User: The target is 3-hydroxydecanoyl-[acyl-carrier-protein] dehydratase from Xanthomonas campestris pv. campestris.

Target sequence: MTRQNAYSRDQLLASARGELFGPNSGRLPNDPMLMFDRITEINDNGGSHGKGLIRAELDIRPDLWFFNCHFIGDPVMPGCLGLDAMWQLTGFFLTWIGAPGRGRALGCGEVKFTGQVLPTATLVTYEIEISRVINRKLVMAQSDARMLVDGREIYAAKDLRVGMFTSTENF

Starting minibinder: SIEFESGKGKFRLLDFFKYKGYIFMLLKTLPRSPDDTDPDDGNINIYRLREDDPDVENLEPFDFLPDQN

Structure prediction before any mutation:
Amino acid sequence: MTRQNAYSRDQLLASARGELFGPNSGRLPNDPMLMFDRITEINDNGGSHGKGLIRAELDIRPDLWFFNCHFIGDPVMPGCLGLDAMWQLTGFFLTWIGAPGRGRALGCGEVKFTGQVLPTATLVTYEIEISRVINRKLVMAQSDARMLVDGREIYAAKDLRVGMFTSTENF
Amino acid sequence: SIEFESGKGKFRLLDFFKYKGYIFMLLKTLPRSPDDTDPDDGNINIYRLREDDPDVENLEPFDFLPDQN
Repeated sequence: MTRQNAYSRDQLLASARGELFGPNSGRLPNDPMLMFDRITEINDNGGSHGKGLIRAELDIRPDLWFFNCHFIGDPVMPGCLGLDAMWQLTGFFLTWIGAPGRGRALGCGEVKFTGQVLPTATLVTYEIEISRVINRKLVMAQSDARMLVDGREIYAAKDLRVGMFTSTENF
Repeated sequence: SIEFESGKGKFRLLDFFKYKGYIFMLLKTLPRSPDDTDPDDGNINIYRLREDDPDVENLEPFDFLPDQN
């Protein structure tokens, strides 16, 4: 498997179909639950812990599905979708380093929502810093993350955890 | 903030949204008693309920595996 340091939307959709890293690899969710359009940087030695850094982006348009239902007359991106994107990216890192199986969000220790993504925004940016990787019997990544809207940090999360499992019946 | 308890645990609701017949909830796990030492206490995760039968005893963790979306 040849891993890249950036990924286009078409490549992320291929991951959702099991076509980017192979059929036994972890998958991203498909549209509309895929919460980023591209990965602009991924490596295994960056970030404040020196254990990996992911940067990704979501283009914001007024016609995104969640603006139509959350909430009528008061459209705003749900905070839990931004948090879920952080788990999606942490899980992608495990697949990217070669872990097989299917990802599960195991939780996080802290989350703060200090701003909103409105339909008038242009760009959401995610920054994920890997703090720990276990790749033995247990396969797990731990990360800290933030989300920015048009350059302003509005979400922060600590102790995000994603496990990789070869049988989903035991979750 | 809304708090509730079920056979699955005690929780605080932090956020939610509805999608494809489910209510997805961001829940923080709370201690059931003052001397509870469960390592899951304080953990935050996403769970879901069916919108047409929102019984908290049927609360289940959410994940993005293809067979659950």

All structures and binding changes here are computed predictions, unconfirmed by measurement.

The first candidate is Asn45Tyr. Binder Asn45 hydrogen-bonds to the backbone of target Ala105 and rests against Gly107. Does the substitution help, hurt or make no difference?

Model: It is predicted to hurt badly. No reliable bound arrangement emerges, perhaps because a tyrosine ring is too bulky so near the target's backbone. The starting sequence remains the working design.

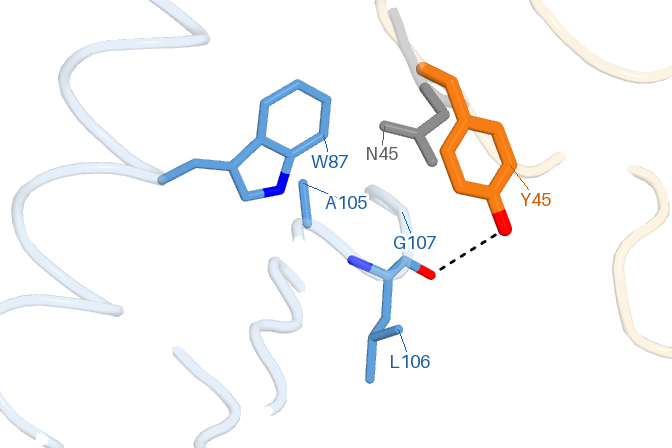
Asn45Tyr is shown with the old side chain gray, the new one orange, and target Trp87, Ala105, Leu106 and Gly107 blue. Dashes in these pictures mark polar contacts in a single prediction; the text goes by what most predictions agree on, which may be fewer bonds.

User: Binder Asn43 hydrogen-bonds to target Arg161 and the Leu106 and Cys108 backbones. Binder Ile44 pairs its backbone with target Cys108 and touches Glu110 and Val111, while Phe64 meets target Pro29 and Asp84. Does Asn43Glu/Ile44Leu/Phe64Asn strengthen or weaken the complex?

Model: It weakens the modelled complex greatly, leaving the binder's placement uncertain. Glutamate cannot donate hydrogen bonds as asparagine does, which may matter, but any of the three could be responsible.

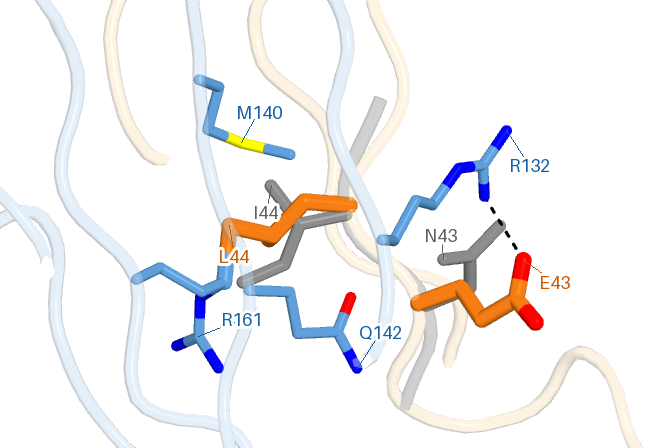
Asn43Glu and Ile44Leu appear with target Arg132, Met140, Gln142 and Arg161.

User: What is the expected outcome of Asp15Leu/Tyr19Phe/Ile44Phe/Gln68Tyr? Asp15 hydrogen-bonds to the target backbone at Gly79 and Cys80, Tyr19 lies against target Pro32, Met33 and Trp65, Ile44 pairs with target Cys108, and Gln68 has no lasting partner.

Model: Probably much diminished binding, with no dependable docking. Leucine cannot reproduce the aspartate's hydrogen bonds, a plausible cost that this combination does not isolate.

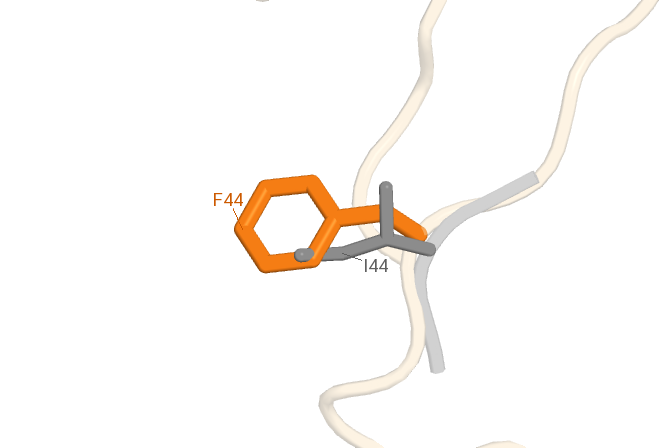
Ile44Phe is shown with no target residue near enough to draw.

User: Asn69, the binder's last residue, makes no consistent contact. What would you anticipate from Asn69Tyr?

Model: A decline in predicted binding. The tyrosine reaches target Arg102, Arg104 and Thr168, hydrogen-bonding to Arg104. Meanwhile binder Asn45 shifts its hydrogen bond from target Ala105 to Gly107, and binder Asp63 takes up Ala105. These contacts do not explain the decline.

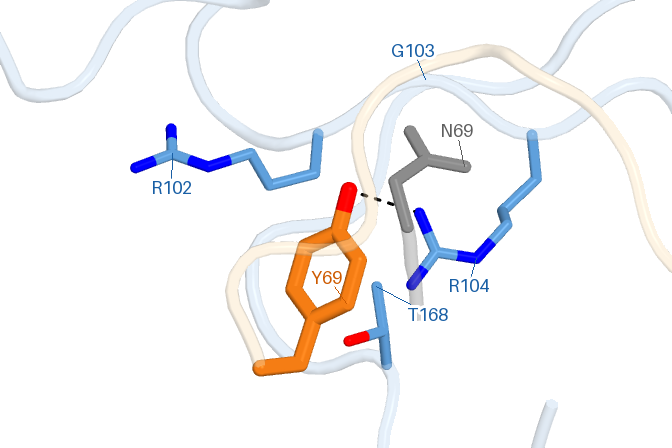
Asn69Tyr appears with target Arg102, Gly103, Arg104 and Thr168.

User: Binder Lys18 only grazes target Cys69. True or false: Lys18Trp and the working design bind about equally.

Model: False; the variant is predicted to bind far worse and finds no clear position on the target. Losing so faint a contact hardly accounts for that.

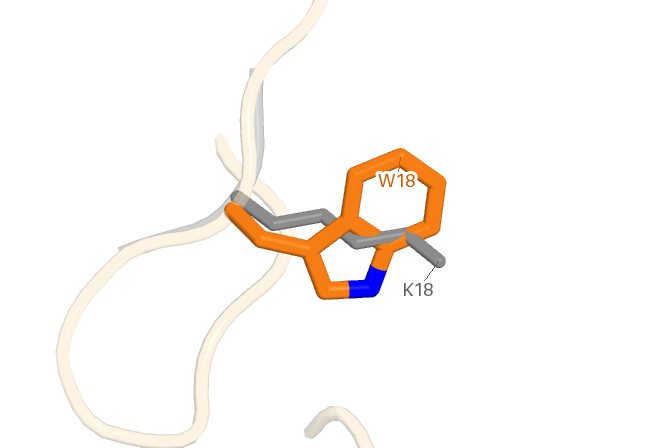
Lys18Trp is shown with no target residue in drawing range.

User: Lys8 sits in a binder loop with no regular target contact. True or false: Lys8Asp would favor binding.

Model: False; computed binding is essentially unaffected. The aspartate also finds no partner, which probably explains why the charge reversal is tolerated. It is not carried forward.

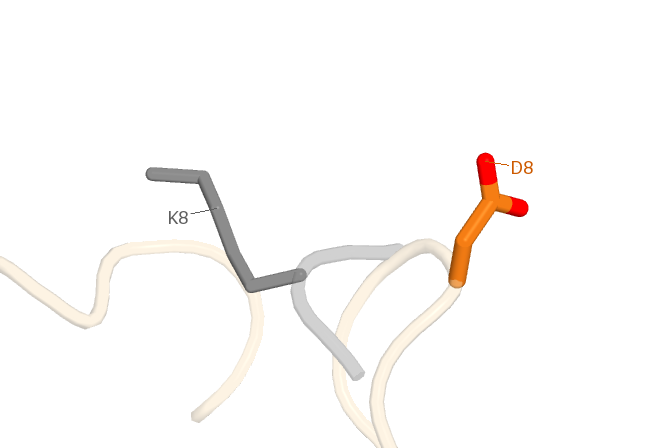
Lys8Asp is shown without any nearby target residue.

User: Rate Phe62Tyr/Asp67Trp/Asn69Arg: helpful, harmful or neutral? In the binder's tail, Phe62 brushes target Met33 and Asp84, while the other two have no stable contacts.

Model: Neutral, by prediction. Trp67 settles against target Arg102, Gly103, Arg104, Phe165 and Thr168 and hydrogen-bonds to the Gly103 backbone, while binder Tyr62 and Arg69 stay unengaged. The added surface brings no net gain, so the working design stands.

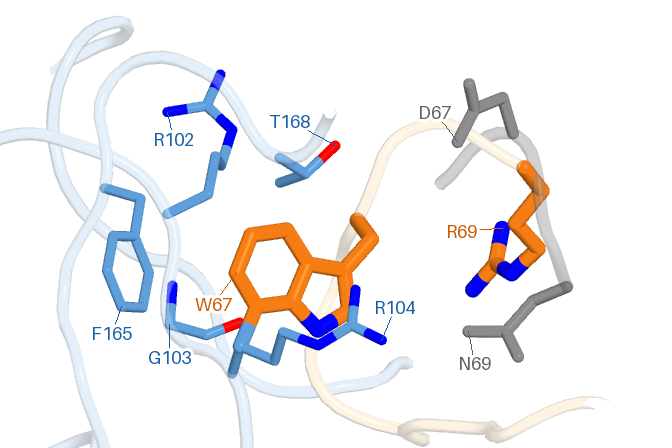
Asp67Trp and Asn69Arg appear with target Arg102, Gly103, Arg104, Phe165 and Thr168.

User: Does Leu14Val/Leu26Trp/Asn45Met/Phe64Ile strengthen or weaken the complex? Leu14 skims target Val111, Leu26 nestles against target Leu83 and Phe113, Asn45 bonds to target Ala105, and Phe64 meets target Pro29 and Asp84.

Model: It weakens the predicted complex severely, and no trustworthy arrangement remains. Tryptophan might overfill the hydrophobic spot that leucine occupies, though the other substitutions could matter as much.

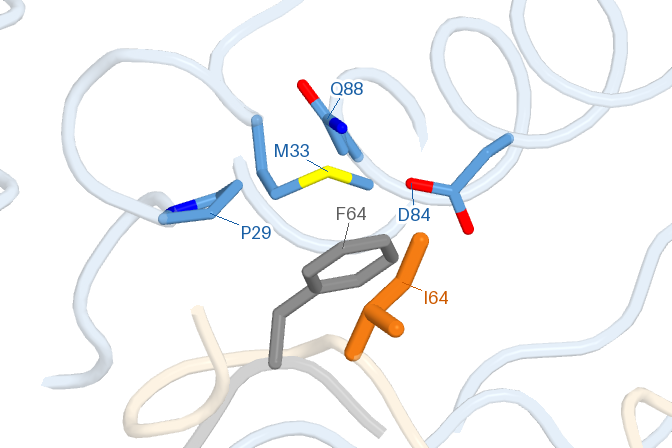
Phe64Ile appears with target Pro29, Met33, Asp84 and Gln88.

User: Pro66, in the binder's tail, lightly touches target Arg27. What is the expected outcome of Pro66Ala?

Model: Probably improved binding. Ala66 lies against target Arg104 and hydrogen-bonds through its backbone to target Arg102. Binder Asp63 also replaces Asn45 as the partner of target Ala105. Removing proline's ring frees a backbone NH and loosens the chain, which may let the tail fit along this target strand. This becomes the working design.

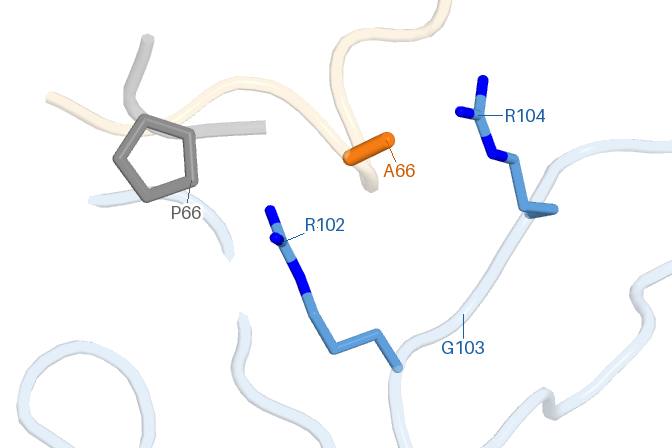
Pro66Ala appears with target Arg102, Gly103 and Arg104.

User: What would you anticipate from Asp15Ser/Asn45Ala/Gln68Glu? Asp15 bonds to target Gly79 and Cys80, Asn45 now only skims target Trp87 and Ala105 through Gly107, and Gln68 grazes target Arg102.

Model: A steep decline in modelled binding, without a credible docked position. Target Gly79 and Cys80 begin a helix, where backbone NH groups typically welcome a carboxylate. Serine may be a poor replacement, although it is not changed alone.

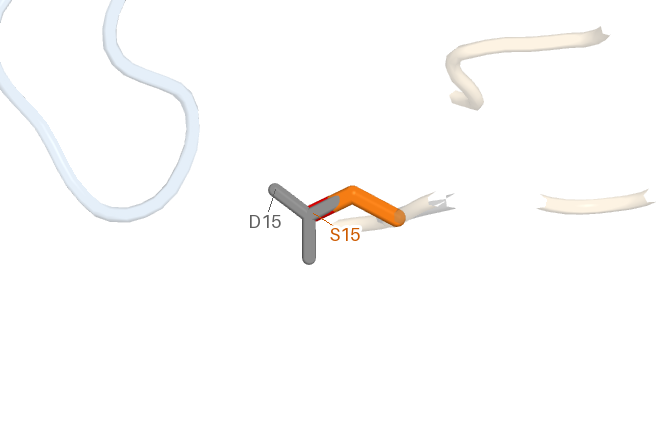
Asp15Ser is shown with no target residue close enough to include.

User: Binder Phe17 sits against target His70, Pro78, Cys80 and Leu81, Phe64 against target Met33 and Asp84, and Asp15 at that helix start. The claim is that Asp15Tyr/Phe17His/Phe64Leu binds about as well as the working design. True or false?

Model: False; predicted binding is far worse, and the interface is unresolved. Losing the carboxylate while making a hydrophobic ring more polar could undermine neighboring contacts together.

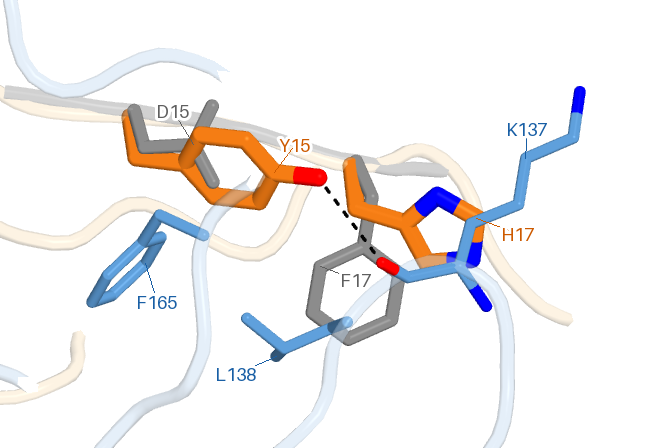
Asp15Tyr and Phe17His appear with target Lys137, Leu138 and Phe165.

User: True or false: Lys18Ala/Ile44Tyr/Ala66Phe would favor binding. Lys18 brushes target Cys69, Ile44 contacts target Cys108 and Glu110, and Ala66 meets target Arg102 and Arg104.

Model: False; it is expected to disfavor binding strongly, and no convincing complex forms. The new rings may crowd places where the two backbones approach, but losing the lysine could also contribute.

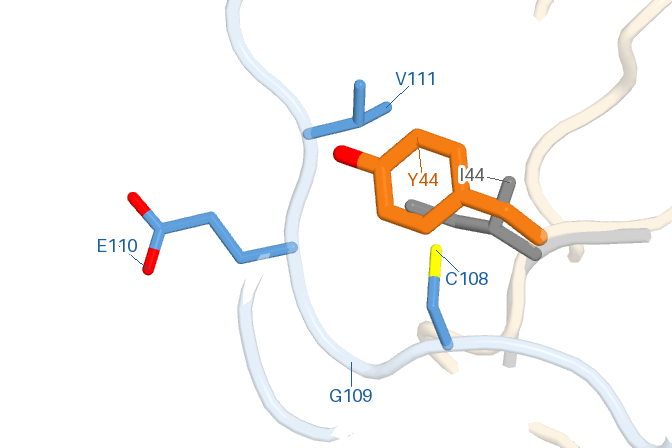
Ile44Tyr appears with target Cys108, Gly109, Glu110 and Val111.

User: Does Asn45Leu/Leu65Val/Gln68Asp help, hurt or do neither? Leu65 lies among target Trp87, Gln88, Gly103, Arg104, Ala105 and Val162. Asn45 has only glancing contacts around target Ala105, as does Gln68 with target Arg102.

Model: It hurts predicted binding greatly, leaving no placement to rely on. Shorter, branched valine may fail to fill leucine's site, though its effect cannot be separated from the others.

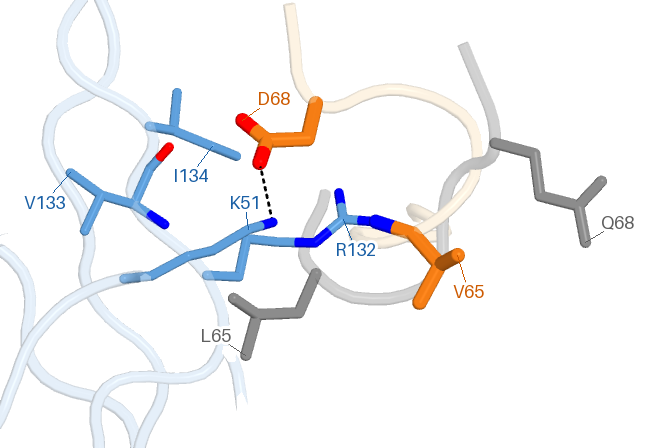
Leu65Val and Gln68Asp appear with target Lys51, Arg132, Val133 and Ile134.

User: Does Gln68Asn alone, shortening the side chain that grazes target Arg102, strengthen or weaken the complex?

Model: Neither, in the prediction. Asn68 touches target Arg27 and hydrogen-bonds to the target backbone at Ala16. An exposed bond from a flexible tail may offer little over bonding to water. The working design keeps glutamine.

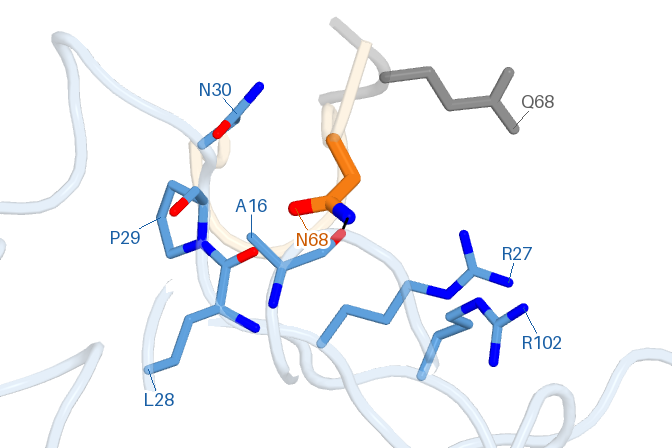
Gln68Asn appears with target residues including Ala16, Arg27 and Arg102.

User: What is the expected outcome of Asp40Glu/Tyr47His/Gln68Asn/Asn69Ser? Tyr47 is on a binder strand and the rest are in loops. Apart from Gln68 brushing target Arg102, none keeps contact.

Model: Probably improved binding. None of the new residues holds onto the target, and the only added contact is binder Leu65 with target Pro29, so the cause is unclear. Gln68Asn was neutral alone, which points to the others or to the combination. All four enter the working design.

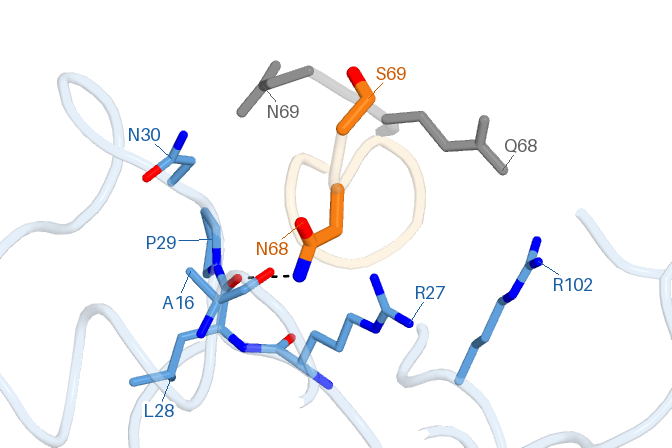
Gln68Asn and Asn69Ser appear with target residues including Arg27, Pro29 and Arg102.

User: Binder Asn68 now has no steady partner. What would you anticipate from Asn68Asp?

Model: A decline in computed binding, even though Asp68 forms a salt bridge with target Arg102 and binder Asp63 forms one with target Arg104. Such pairs may not repay the cost of drawing charges out of water.

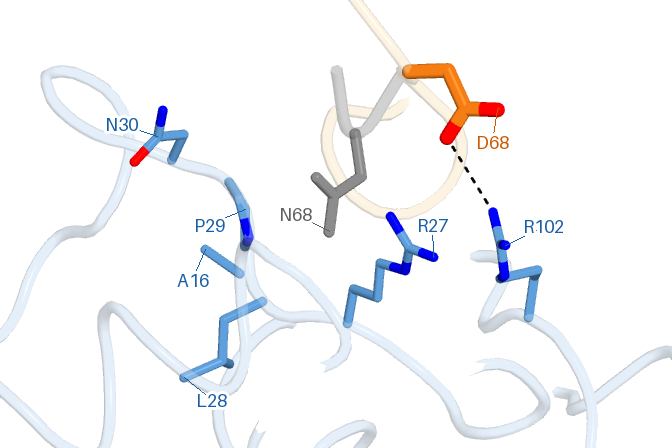
Asn68Asp appears with target residues including Arg27, Asn30 and Arg102.

User: Binder Lys18 makes only faint contact with target Trp65 and Cys69. True or false: Lys18Met binds about as well as the working design.

Model: False; it is predicted to bind far worse. Met18 rests on target Phe71 and binder Ser69 bonds to target Asn30, while binder Asp63 and Leu65 lose packing against target Arg104 and Pro29, respectively. Since tryptophan also fared poorly here, as did a combination containing alanine, lysine's charge may matter in a way the contacts do not reveal.

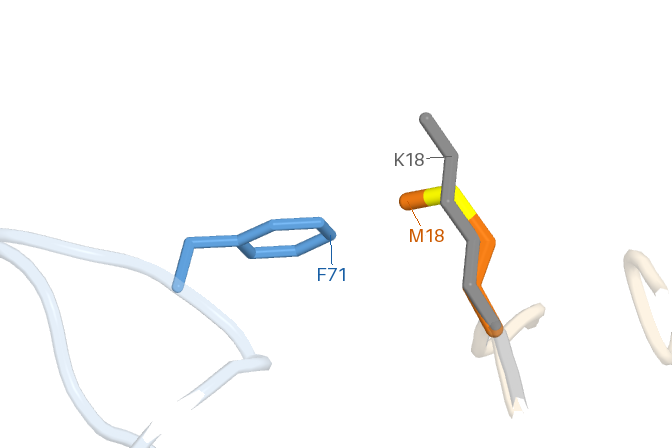
Lys18Met appears with target Phe71.

User: True or false: Met25Leu/Pro34Asp/Asp63Ser would favor binding. Met25, on a binder strand, and Pro34, in a loop, have no regular contacts, while Asp63 leans on target Arg104 and Ala105.

Model: True, and the predicted gain is large. Ser63 keeps both contacts and hydrogen-bonds to the target's Ala105 backbone, while binder Leu25 and Asp34 remain unengaged. A small hydroxyl may suit this strand, but aspartate made a similar bond in earlier candidates, and the other substitutions could act through the binder's fold. All three are kept.

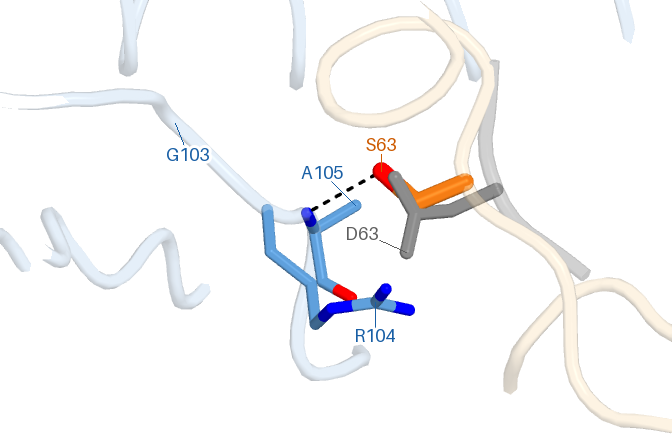
Asp63Ser appears with target Gly103, Arg104 and Ala105.

User: Rate Leu14Val/Asn43Thr/Ser63Asp/Ala66Leu: helpful, harmful or neutral? Leu14 skims target Val111, Asn43 bonds to target Leu106, Cys108 and Arg161, and Ser63 to target Ala105. Ala66 now pairs its backbone with target Gly103 and touches Arg104.

Model: Very harmful to predicted binding, with no well-defined complex. Threonine probably cannot span asparagine's hydrogen-bond partners, though the other changes may share the blame. The working design is unchanged.

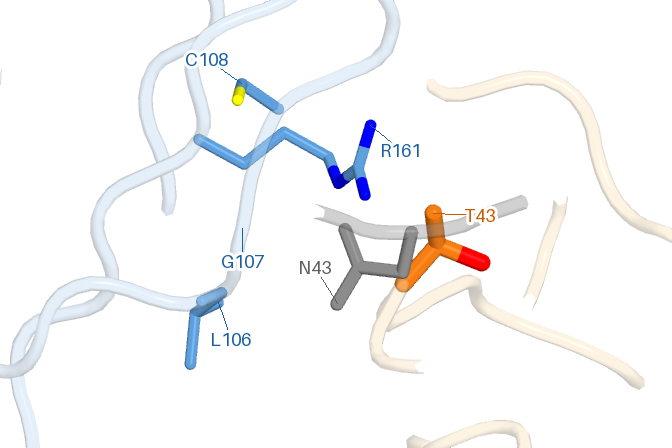
Asn43Thr appears with target Leu106, Gly107, Cys108 and Arg161.

User: Which design is best overall, and what does this target want from a binder?

Model: The best carries Met25Leu/Pro34Asp/Asp40Glu/Tyr47His/Asp63Ser/Pro66Ala/Gln68Asn/Asn69Ser. It is predicted to bind far better than the start, with a confidently modelled interface.

Final sequence: SIEFESGKGKFRLLDFFKYKGYIFLLLKTLPRSDDDTDPEDGNINIHRLREDDPDVENLEPFSFLADNS

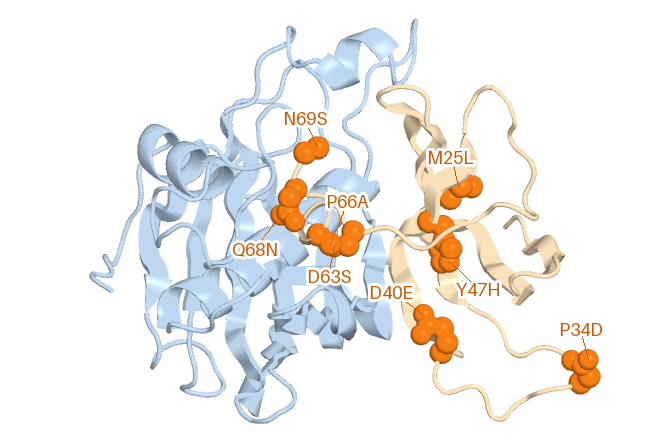
The whole final complex is shown with the target pale blue, the binder pale orange and side chains that differ from the start as orange spheres.

The predictions favor preserving the contacts made by the binder's strands. The polar anchors are Asp15, at the target's Gly79 and Cys80 backbone, and Asn43, bridging target Leu106, Cys108 and Arg161. Aromatic Phe16, Phe17 and Tyr19 cover the target surface around Phe71, Pro78, Trp65 and Met33. Aliphatic side chains supply the rest: Leu26 against target Leu83 and Phe113, Ile44 paired with target Cys108, and Ile46 on target Trp87. Support for these choices comes from contacts and combined substitutions, so their individual importance is uncertain.

In the binder's tail, the predictions favor hydrophobic Phe64 against target Met33 and Asp84, and Leu65 against target Gln88, Arg104 and Val162. Small residues flank them, with Ser63 and Ala66 hydrogen-bonding to the target backbone at Ala105 and Gly103. Of the retained substitutions, only Pro66Ala shows a predicted benefit on its own.

They disfavor replacing binder Lys18 or Asn45, despite their modest contacts, and every candidate that put a larger ring at binder position 26, 44 or 66 fared poorly. Extra contacts from binder positions 67 to 69, whether aromatic packing or a salt bridge, come with unchanged or weaker predicted binding.